# Antibody substitutions against the molybdopterin synthase sulfur carrier subunit

Target, the sulfur carrier subunit from leotiomyceta: MTPKPPAGHFNILYFASAGSYTSKNVEAFPAPLPLRKLFAMLEERYNGIRKSVLDHSLVTINLNYVDVPADNAEAGPDEVMIQEGDEVAIIPPVSSG

Starting antibody Fv, numbered sequentially along each chain: VH: EVQLVQSGAEVKKPGASVKVSCKASGYTLNDLDSHWVRQAPGQGLEWIGGIMLFFDTPYYRRKFQGRVTMTADTSTSTVYMELSSLRSEDTAVYYCARGPFKTKRSPLSMTYWGQGTLVTVSS VL: DVQVTQSPSSLSASVGDRVTITCRSSQSLKSGGIRISLSWYLHKPGKAPQLLIYDASYRASGVPDRFSGSGSGTDFTLTISSLQPEDFATYYCLQNTSNSNTFGQGTKVEIK

Backbone model:
């Protein structure tokens, strides 16, 4: 069960190796955040996470798969903003079993 | 190798329900989105709905909303589709399908397909 | 309401012919970063559909290189560079999102 984020925040859910790398299942971050900045923010907090986890992961916002722009992509008028109350999931590949 | 094996053909009367199963081998259920697609005689393929297995969250095409239920049983690697209030136009071959989770490029495609289940609705 | 229309609805061709099938979506993009993709499937009576192309242009594993996909926005194309006997089938495009999928009506490729 996922708790609601604090006011002014969104949650990131970490699955599989993302959970192992961060030692967390869920973490709250200040909203809003442009989606294009998500990976850089996580790399700043968890050194090495981009190469080890994020580059191979699917990302959802509120159960919708999203394409995370390249780090240096230009901000557009239609850029995705992660908003207060949003739930972001980091879903790395897992083995079939 | 990944295989999807569906339950056998069904003959139903109008107003009844049908529940079709789809058992997977070679993948855990939480790795893949699962989908149901049908083809009625003389018609094209029609997507009915799917389930995000990782979140155990179904989503349905609007025309089936209220008549279809999709569920998963991770202990048996089996997904189910139940269609209620059957009508003659629901006569079709029903397929389950699953996408691979190999890279971030392909989560929305339907790579693996079951053999199909014929459901016949007749009085 | 996303509409997906294929052209042509059917065609006749000979082995060796180049075949082009188009797919047009009524909505170019579901904007806002939500992932939208287009895939192509082959379907023969009595068999399950087979994925050919995902993300508009990538061949699925085991698909011969005579199949190629292209396009973006609202307009997409499947090309078979040299039709083989096993390629006579019905072809479908599919517009995918996380919560909605829409097949085109299909294109039947028949032997001339």
């Amino acid at each position: 069960m996922t708790p609601k984020p604090p006011a002014g925040h969104f949650n990131i859910l970490y699955f599989a190796s993302a959970g192992s790398y961060t030692s967390k299942n869920v973490e709250a971050f200040p909203a809003p955040l442009p989606l294009r900045k998500l990976f850089a923010m996580l790399e700043e907090r968890y050194n090495g996470i981009r190469k080890s986890v994020l580059d191979h992961s699917l990302v959802t916002i509120n159960l919708n798969y999203v394409d995370v722009p390249a780090d240096n992509a230009e901000a557009g008028p239609d850029e995705v903003m992660i908003q207060e109350g949003d739930e972001v999931a980091i879903i790395p590949p897992v083995s079939s079993g | 190798e990944v295989q999807l094996v569906q339950s056998g053909a069904e003959v139903k009367k109008p107003g009844a329900s049908v529940k079709v199963s789809c058992k997977a081998s070679g993948y855990t259920l939480n790795d893949l989105d699962s989908h149901w697609v049908r083809q009625a005689p003389g018609q094209g393929l029609e997507w009915i709905g799917g389930i995000m297995l990782f979140f155990d969250t179904p989503y349905y095409r609007r025309k089936f909303q209220g008549r279809v239920t999709m569920t998963a049983d991770t202990s048996t690697s089996t997904v189910y589709m139940e269609l209620s209030s059957l009508r003659s136009e629901d006569t079709a071959v029903y397929y389950c399908a699953r996408g691979p989770f190999k890279t971030k490029r392909s989560p929305l495609s339907m790579t693996y397909w079951g053999q199909g289940t014929l459901v016949t609705v007749s009085s | 309401d996303v509409q997906v229309t294929q052209s042509p609805s059917s065609l006749s061709a000979s082995v060796g012919d180049r075949v082009t099938i188009t797919c047009r979506s009524s909505q170019s993009l579901k904007s806002g970063g939500i992932r939208i993709s287009l895939s192509w499937y082959l379907h023969k009576p009595g068999k399950a559909p087979q994925l050919l192309i995902y993300d508009a242009s990538y061949r699925a594993s085991g698909v011969p290189d005579r199949f190629s996909g292209s396009g973006s926005g609202t307009d997409f194309t499947l090309t078979i560079s040299s039709l083989q006997p096993e390629d006579f089938a019905t072809y479908y495009c599919l517009q995918n999102t996380s919560n909605s999928n829409t097949f085109g009506q299909g294109t039947k490729v028949e032997i001339k």

All structures and binding outcomes here are computed predictions, with no measurements behind them.

## Light CDR1 and heavy CDR2

Problem: Light Arg35 packs against target Tyr65 and forms a salt bridge with target Asp67. Is predicted binding enhanced by changing Arg35 to Asn?

Solution: No, it is diminished, and the starting design remains the reference. Asn keeps the backbone hydrogen bond to target Tyr65 but loses the salt bridge, which probably explains the decline.

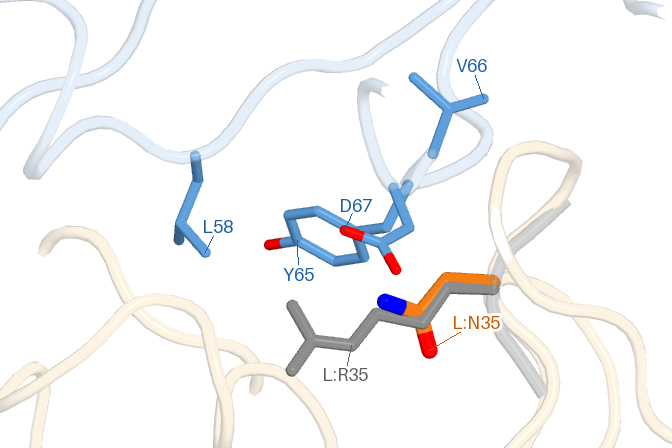
Light Arg35 to Asn, with the old side chain gray, the new one orange, and target Leu58, Tyr65, Val66 and Asp67 blue. Each close-up shows one of several predicted models, with close polar atoms joined by dashes; the description keeps to bonds found in a majority of the models.

Problem: Heavy Phe54 rests against target Phe15. Is the antibody predicted to bind better with Phe54 to Ile?

Solution: Yes, better, and this design becomes the reference. Ile contacts both target Phe15 and Ile91, suggesting that its branched shape suits this hydrophobic patch.

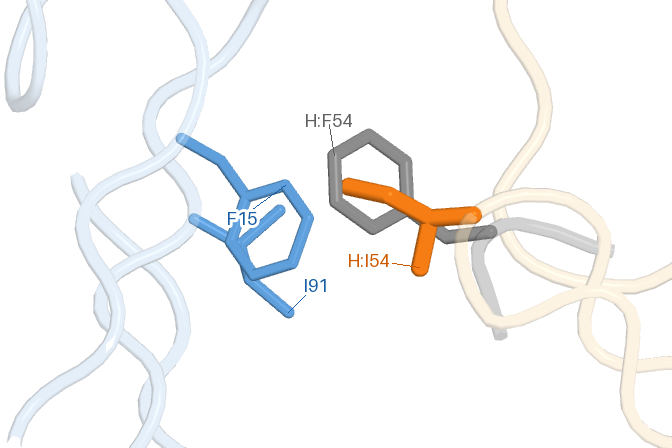
Heavy Phe54 to Ile beside target Phe15 and Ile91.

Problem: Heavy Leu32 grazes target Leu58, while heavy Phe55 nestles among target Phe15, Leu63, Ala89 and Ile91. Does pairing Leu32 to Ile with Phe55 to Glu leave binding intact?

Solution: No, it severely impairs predicted binding. Ile makes no stable contact, while Glu loses target Ala89 and Ile91 and sits near target Glu87. Lost packing and charge repulsion are plausible causes, though neither substitution is tested alone.

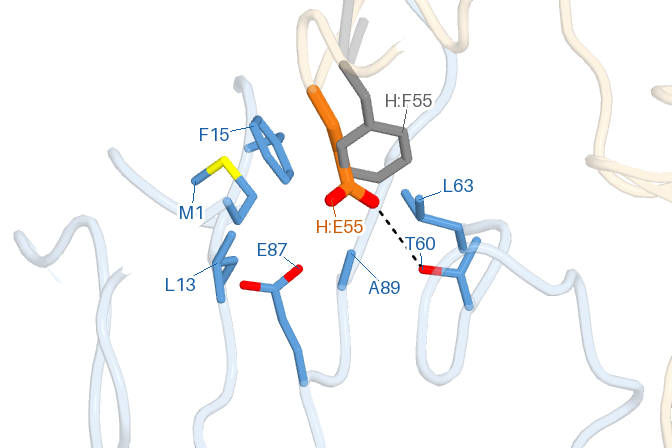
Heavy Phe55 to Glu among target Phe15, Leu63, Glu87 and Ala89.

## Across the heavy-chain loops

Problem: Heavy Thr28 has no lasting target contact. Would the Thr28 to His design outcompete the reference?

Solution: Plausibly not; they look evenly matched in the prediction. His only brushes target Ser96, apparently too lightly to matter.

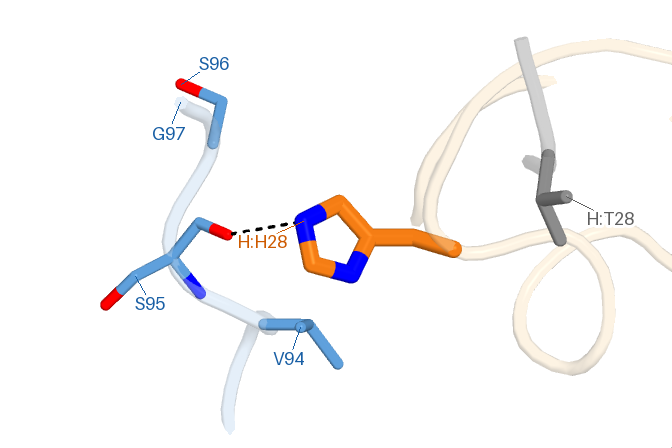
Heavy Thr28 to His near target Ser96, with the old binder overlaid on the new pose.

Problem: Heavy Asp33 hydrogen-bonds to target Tyr65. Is binding enhanced by Asp33 to Trp?

Solution: No, predicted binding is greatly diminished. Trp loses the bond and hardly touches the tyrosine, and heavy Met52 loses contact with target Leu63. The bulky ring may be difficult to accommodate here.

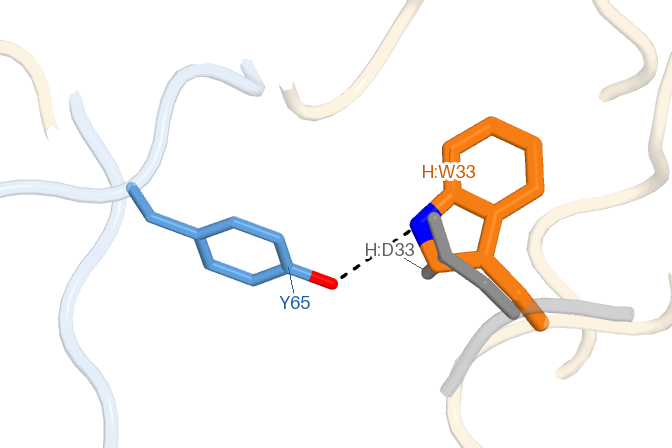
Heavy Asp33 to Trp beside target Tyr65.

Problem: Heavy Ile54 contacts target Phe15 and Ile91, and heavy Lys104 hydrogen-bonds to the backbone of target Asp55. Does the antibody bind better with Ile54 to Leu and Lys104 to Ser?

Solution: No, modelled binding is about the same. Leu keeps both hydrophobic contacts, while Ser has no steady partner, suggesting that the lysine's bond is dispensable.

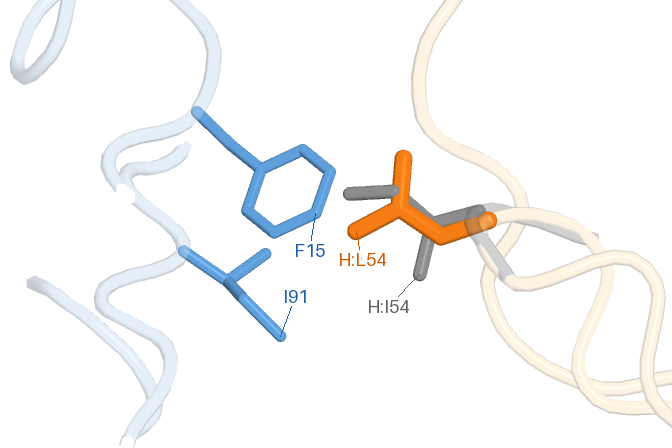
Heavy Ile54 to Leu beside target Phe15 and Ile91.

Problem: The reference retains heavy Lys104 and its bond to target Asp55. Does Lys104 to His leave binding intact?

Solution: Yes, predicted binding is essentially untouched. His lies against target Leu58, Pro92 and Pro93, perhaps trading the hydrogen bond for packing of similar value.

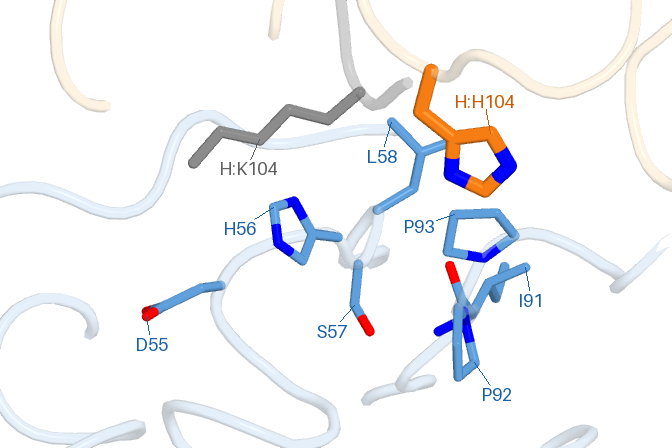
Heavy Lys104 to His near target Asp55, Leu58, Pro92 and Pro93.

## The CDR1 and CDR3 loops of both chains

Problem: Light Gly33 skims target Tyr65, Val66, Asp67 and Val80, while light Arg35 pairs with the charge of that aspartate. Would a design with Gly33 to Asp and Arg35 to Trp outcompete the reference?

Solution: No, the prediction suggests it would lose. Asp packs against target Leu35, Pro69 and Val80 and makes a backbone hydrogen bond with target Asp67; Trp contacts target Leu58, Tyr65 and Val66. These contacts may not repay the lost salt bridge, although either substitution could contribute.

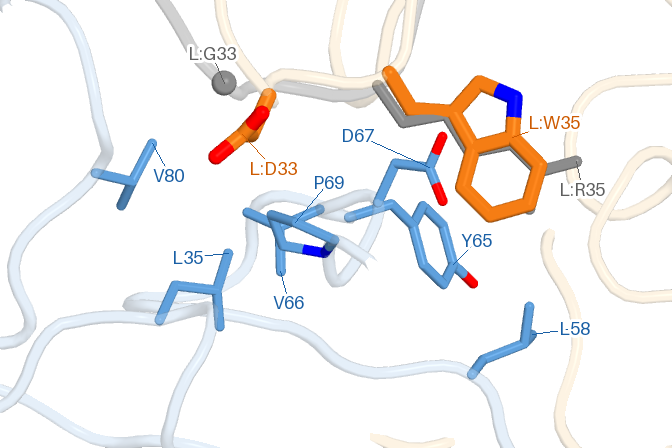
Light Gly33 to Asp and Arg35 to Trp around target Tyr65, Val66, Asp67 and Pro69.

Problem: Heavy Lys102 makes no stable target contact. Is binding enhanced by Lys102 to Glu?

Solution: No, computed binding is essentially unaltered. Glu also lacks a partner, which probably explains why reversing the charge is tolerated.

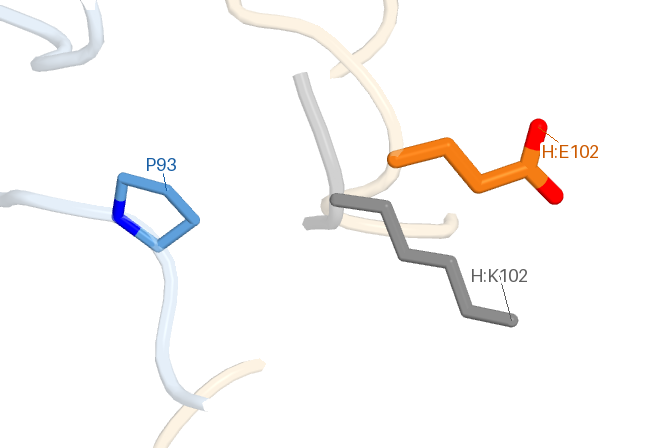
Heavy Lys102 to Glu near target Pro93.

Problem: Heavy Asp33 hydrogen-bonds to target Tyr65, whereas heavy Pro100 has no consistent target contact. Does the antibody bind better with Asp33 to Thr and Pro100 to Val?

Solution: Yes, it is predicted to bind better, and both substitutions enter the reference. Neither new residue steadily touches the target. Heavy Lys104 gains contact with target His56, and heavy Met52 loses target Leu63. These changes neither clearly explain the gain nor assign it to one substitution. They do suggest that the earlier Trp suffers from its bulk, since the same lost contacts are tolerated here.

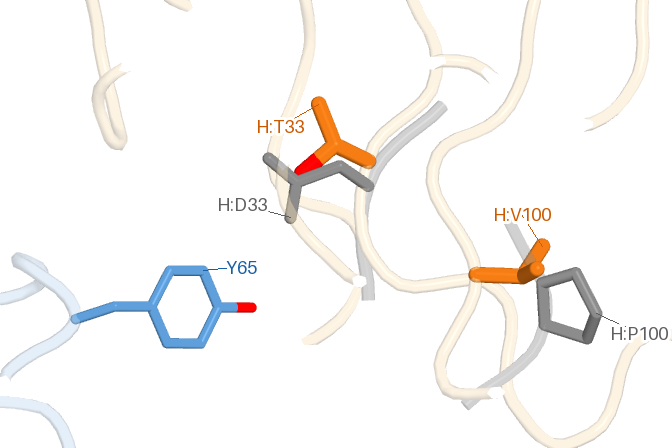
Heavy Asp33 to Thr and Pro100 to Val near target Tyr65.

Problem: Light Asn96 has no regular partner on the target. Does Asn96 to Ala leave binding intact?

Solution: Yes, and it improves predicted binding, making this design the reference. Ala has no partner either, but heavy Pro107 now meets target Tyr65. The effect may be indirect, through how the loops settle together.

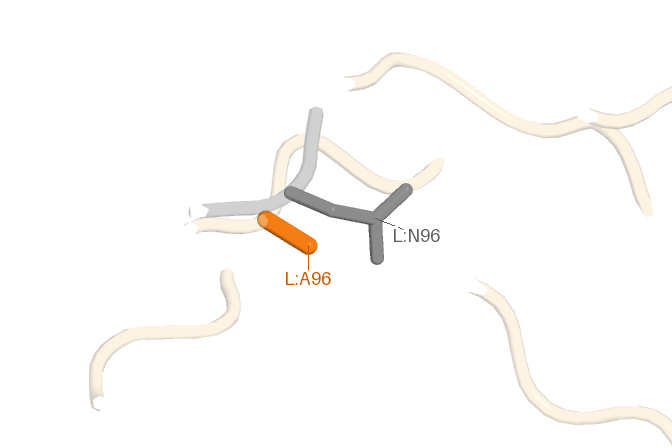
Light Asn96 to Ala, with no target residue close enough to draw.

Problem: Heavy Lys104 bonds to the backbone of target Asp55, and light Arg35 forms its salt bridge with target Asp67. Would a design with Lys104 to Arg and Arg35 to Ile outcompete the reference?

Solution: No, by prediction it would plausibly lose. The new Arg bonds to the backbones of target Leu54 and Ser57, and light Gly33 gains a backbone bond with target Asp67. Ile packs along target Tyr65 to Asp67 without a salt bridge, and heavy Asn30 loses its bond to target Val94. The missing salt bridge fits the earlier declines but is not isolated here.

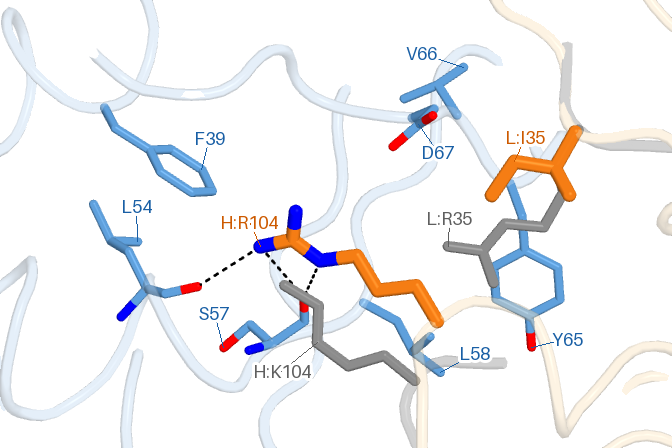
Light Arg35 to Ile and heavy Lys104 to Arg with target Leu54, Ser57, Tyr65 and Asp67.

## Heavy CDR1 and the target's tail

Problem: Heavy Leu29 leans on target Val94. Is binding enhanced by Leu29 to Gly?

Solution: No, predicted binding is essentially unaltered. Gly scarcely reaches the valine, so this packing seems to contribute little.

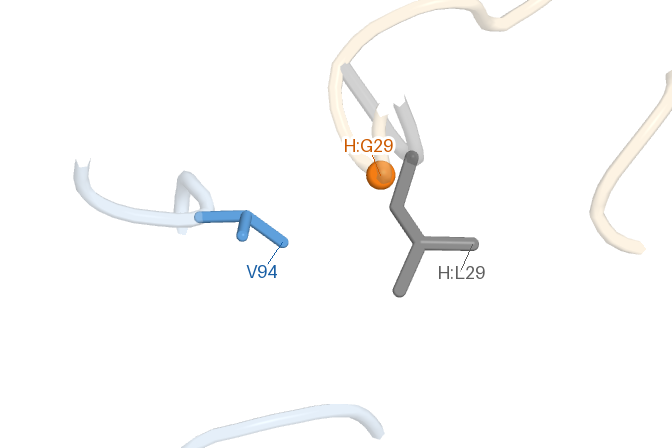
Heavy Leu29 to Gly beside target Val94.

Problem: The reference keeps heavy Leu29 against target Val94. Does the antibody bind better with Leu29 to Ile?

Solution: No, expected binding is about the same. Ile only grazes the valine, again suggesting a permissive position.

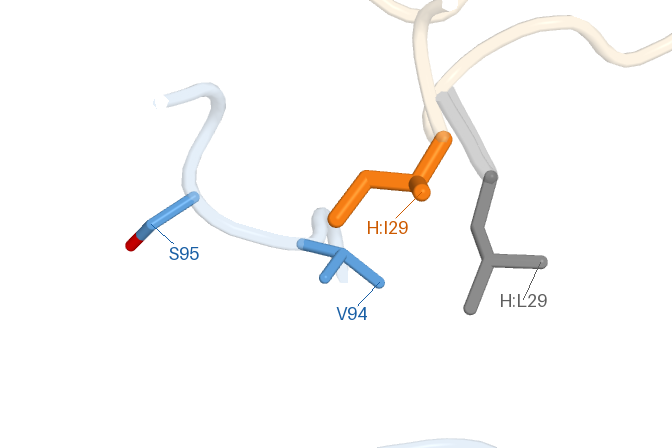
Heavy Leu29 to Ile near target Val94 and Ser95.

## Around target Leu63 and Tyr65

Problem: Heavy Phe55 packs among target Phe15, Leu63, Ala89 and Ile91. Does Phe55 to Tyr leave binding intact?

Solution: No, it severely impairs modelled binding. Tyr hydrogen-bonds to target Thr60, but the pose shifts and only target Leu63 remains of its packing partners. The added hydroxyl probably keeps the ring from seating in this hydrophobic patch.

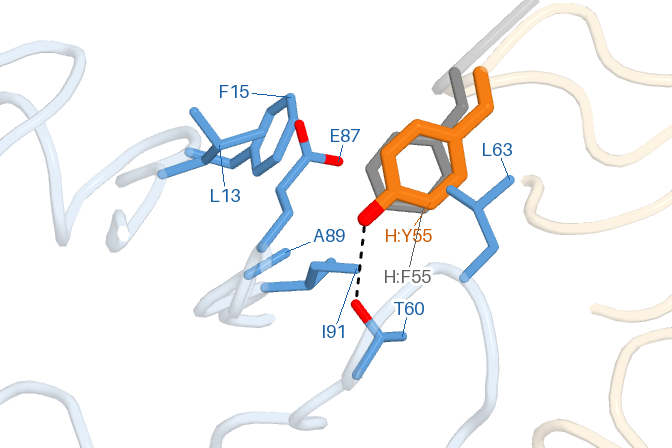
Heavy Phe55 to Tyr among target Phe15, Thr60, Leu63, Ala89 and Ile91.

Problem: Heavy Leu108 lies against target Tyr65. Would the Leu108 to Glu design outcompete the reference?

Solution: Plausibly not; the prediction has them evenly matched. Glu barely reaches the tyrosine, and light Ser98 loses its bond to that residue's backbone. New packing may compensate: heavy Leu32 and Lys104 meet target Leu58, and heavy Phe101 meets target Ser57.

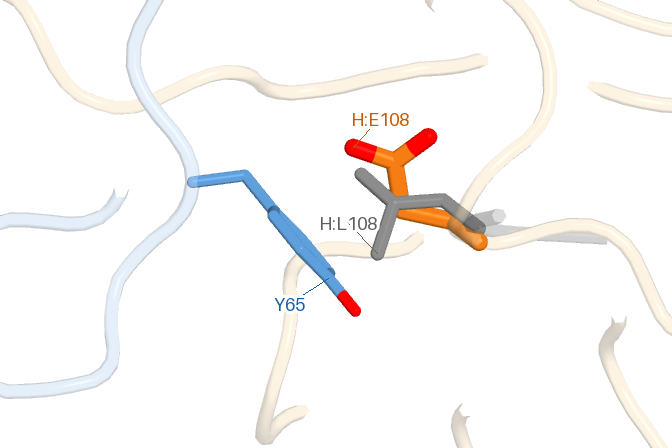
Heavy Leu108 to Glu beside target Tyr65.

Problem: Heavy Phe55 occupies its hydrophobic patch, and light Ser98 hydrogen-bonds to the backbones of target Leu63 and Tyr65. Is binding enhanced by combining Phe55 to Tyr with Ser98 to Trp?

Solution: No, predicted binding is diminished. Tyr again trades most of its packing for a bond to target Thr60, and heavy Thr57 loses target Leu63. Trp replaces the serine's bonds with packing against target Leu63 and Asn64 and a hydrogen bond to the latter. The decline is milder than with Tyr alone, so Trp may partly compensate.

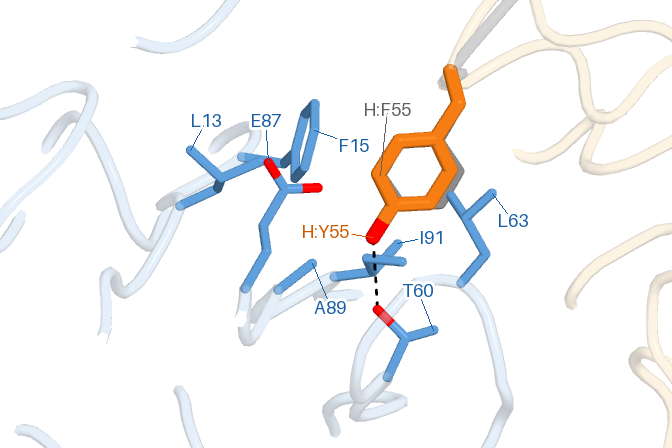
Heavy Phe55 to Tyr in the paired design, near target Phe15, Thr60 and Leu63.

## The whole interface

The best design carries heavy Asp33 to Thr, Phe54 to Ile and Pro100 to Val, plus light Asn96 to Ala. It is predicted to bind far better than the start.

Its sequence: VH: EVQLVQSGAEVKKPGASVKVSCKASGYTLNDLTSHWVRQAPGQGLEWIGGIMLIFDTPYYRRKFQGRVTMTADTSTSTVYMELSSLRSEDTAVYYCARGVFKTKRSPLSMTYWGQGTLVTVSS VL: DVQVTQSPSSLSASVGDRVTITCRSSQSLKSGGIRISLSWYLHKPGKAPQLLIYDASYRASGVPDRFSGSGSGTDFTLTISSLQPEDFATYYCLQATSNSNTFGQGTKVEIK

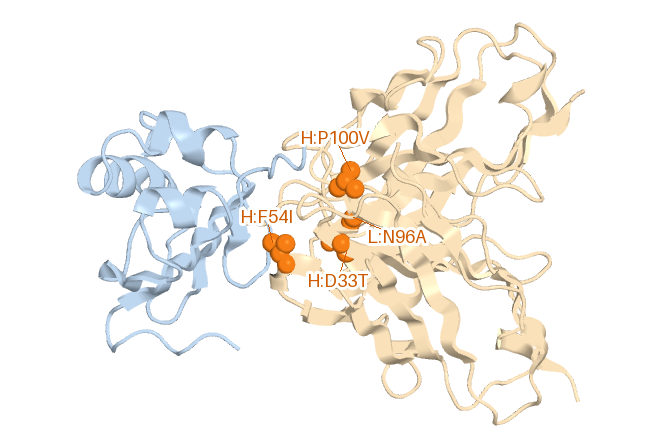
The final complex, with the target pale blue, the binder pale orange and side chains that differ from the start as orange spheres.

The predictions favor hydrophobic side chains over target Phe15, Leu63, Ala89 and Ile91: Phe at heavy 55, with Ile or probably Leu at heavy 54. They also favor Arg at light 35, opposite target Asp67, as every design replacing it fares worse. Heavy Phe101 and Pro107 cover target Leu58 and nearby residues, though neither is varied.

Away from steady contact, the predictions prefer Ala at light 96 and the combination of Thr at heavy 33 with Val at heavy 100. Heavy 28, 29, 102, 104 and 108 tolerate the single substitutions tried, without gain. The choices to avoid, as modelled, are a negative charge or hydroxyl at heavy 55, a bulky ring at heavy 33, and giving up the light Arg35 salt bridge for extra packing.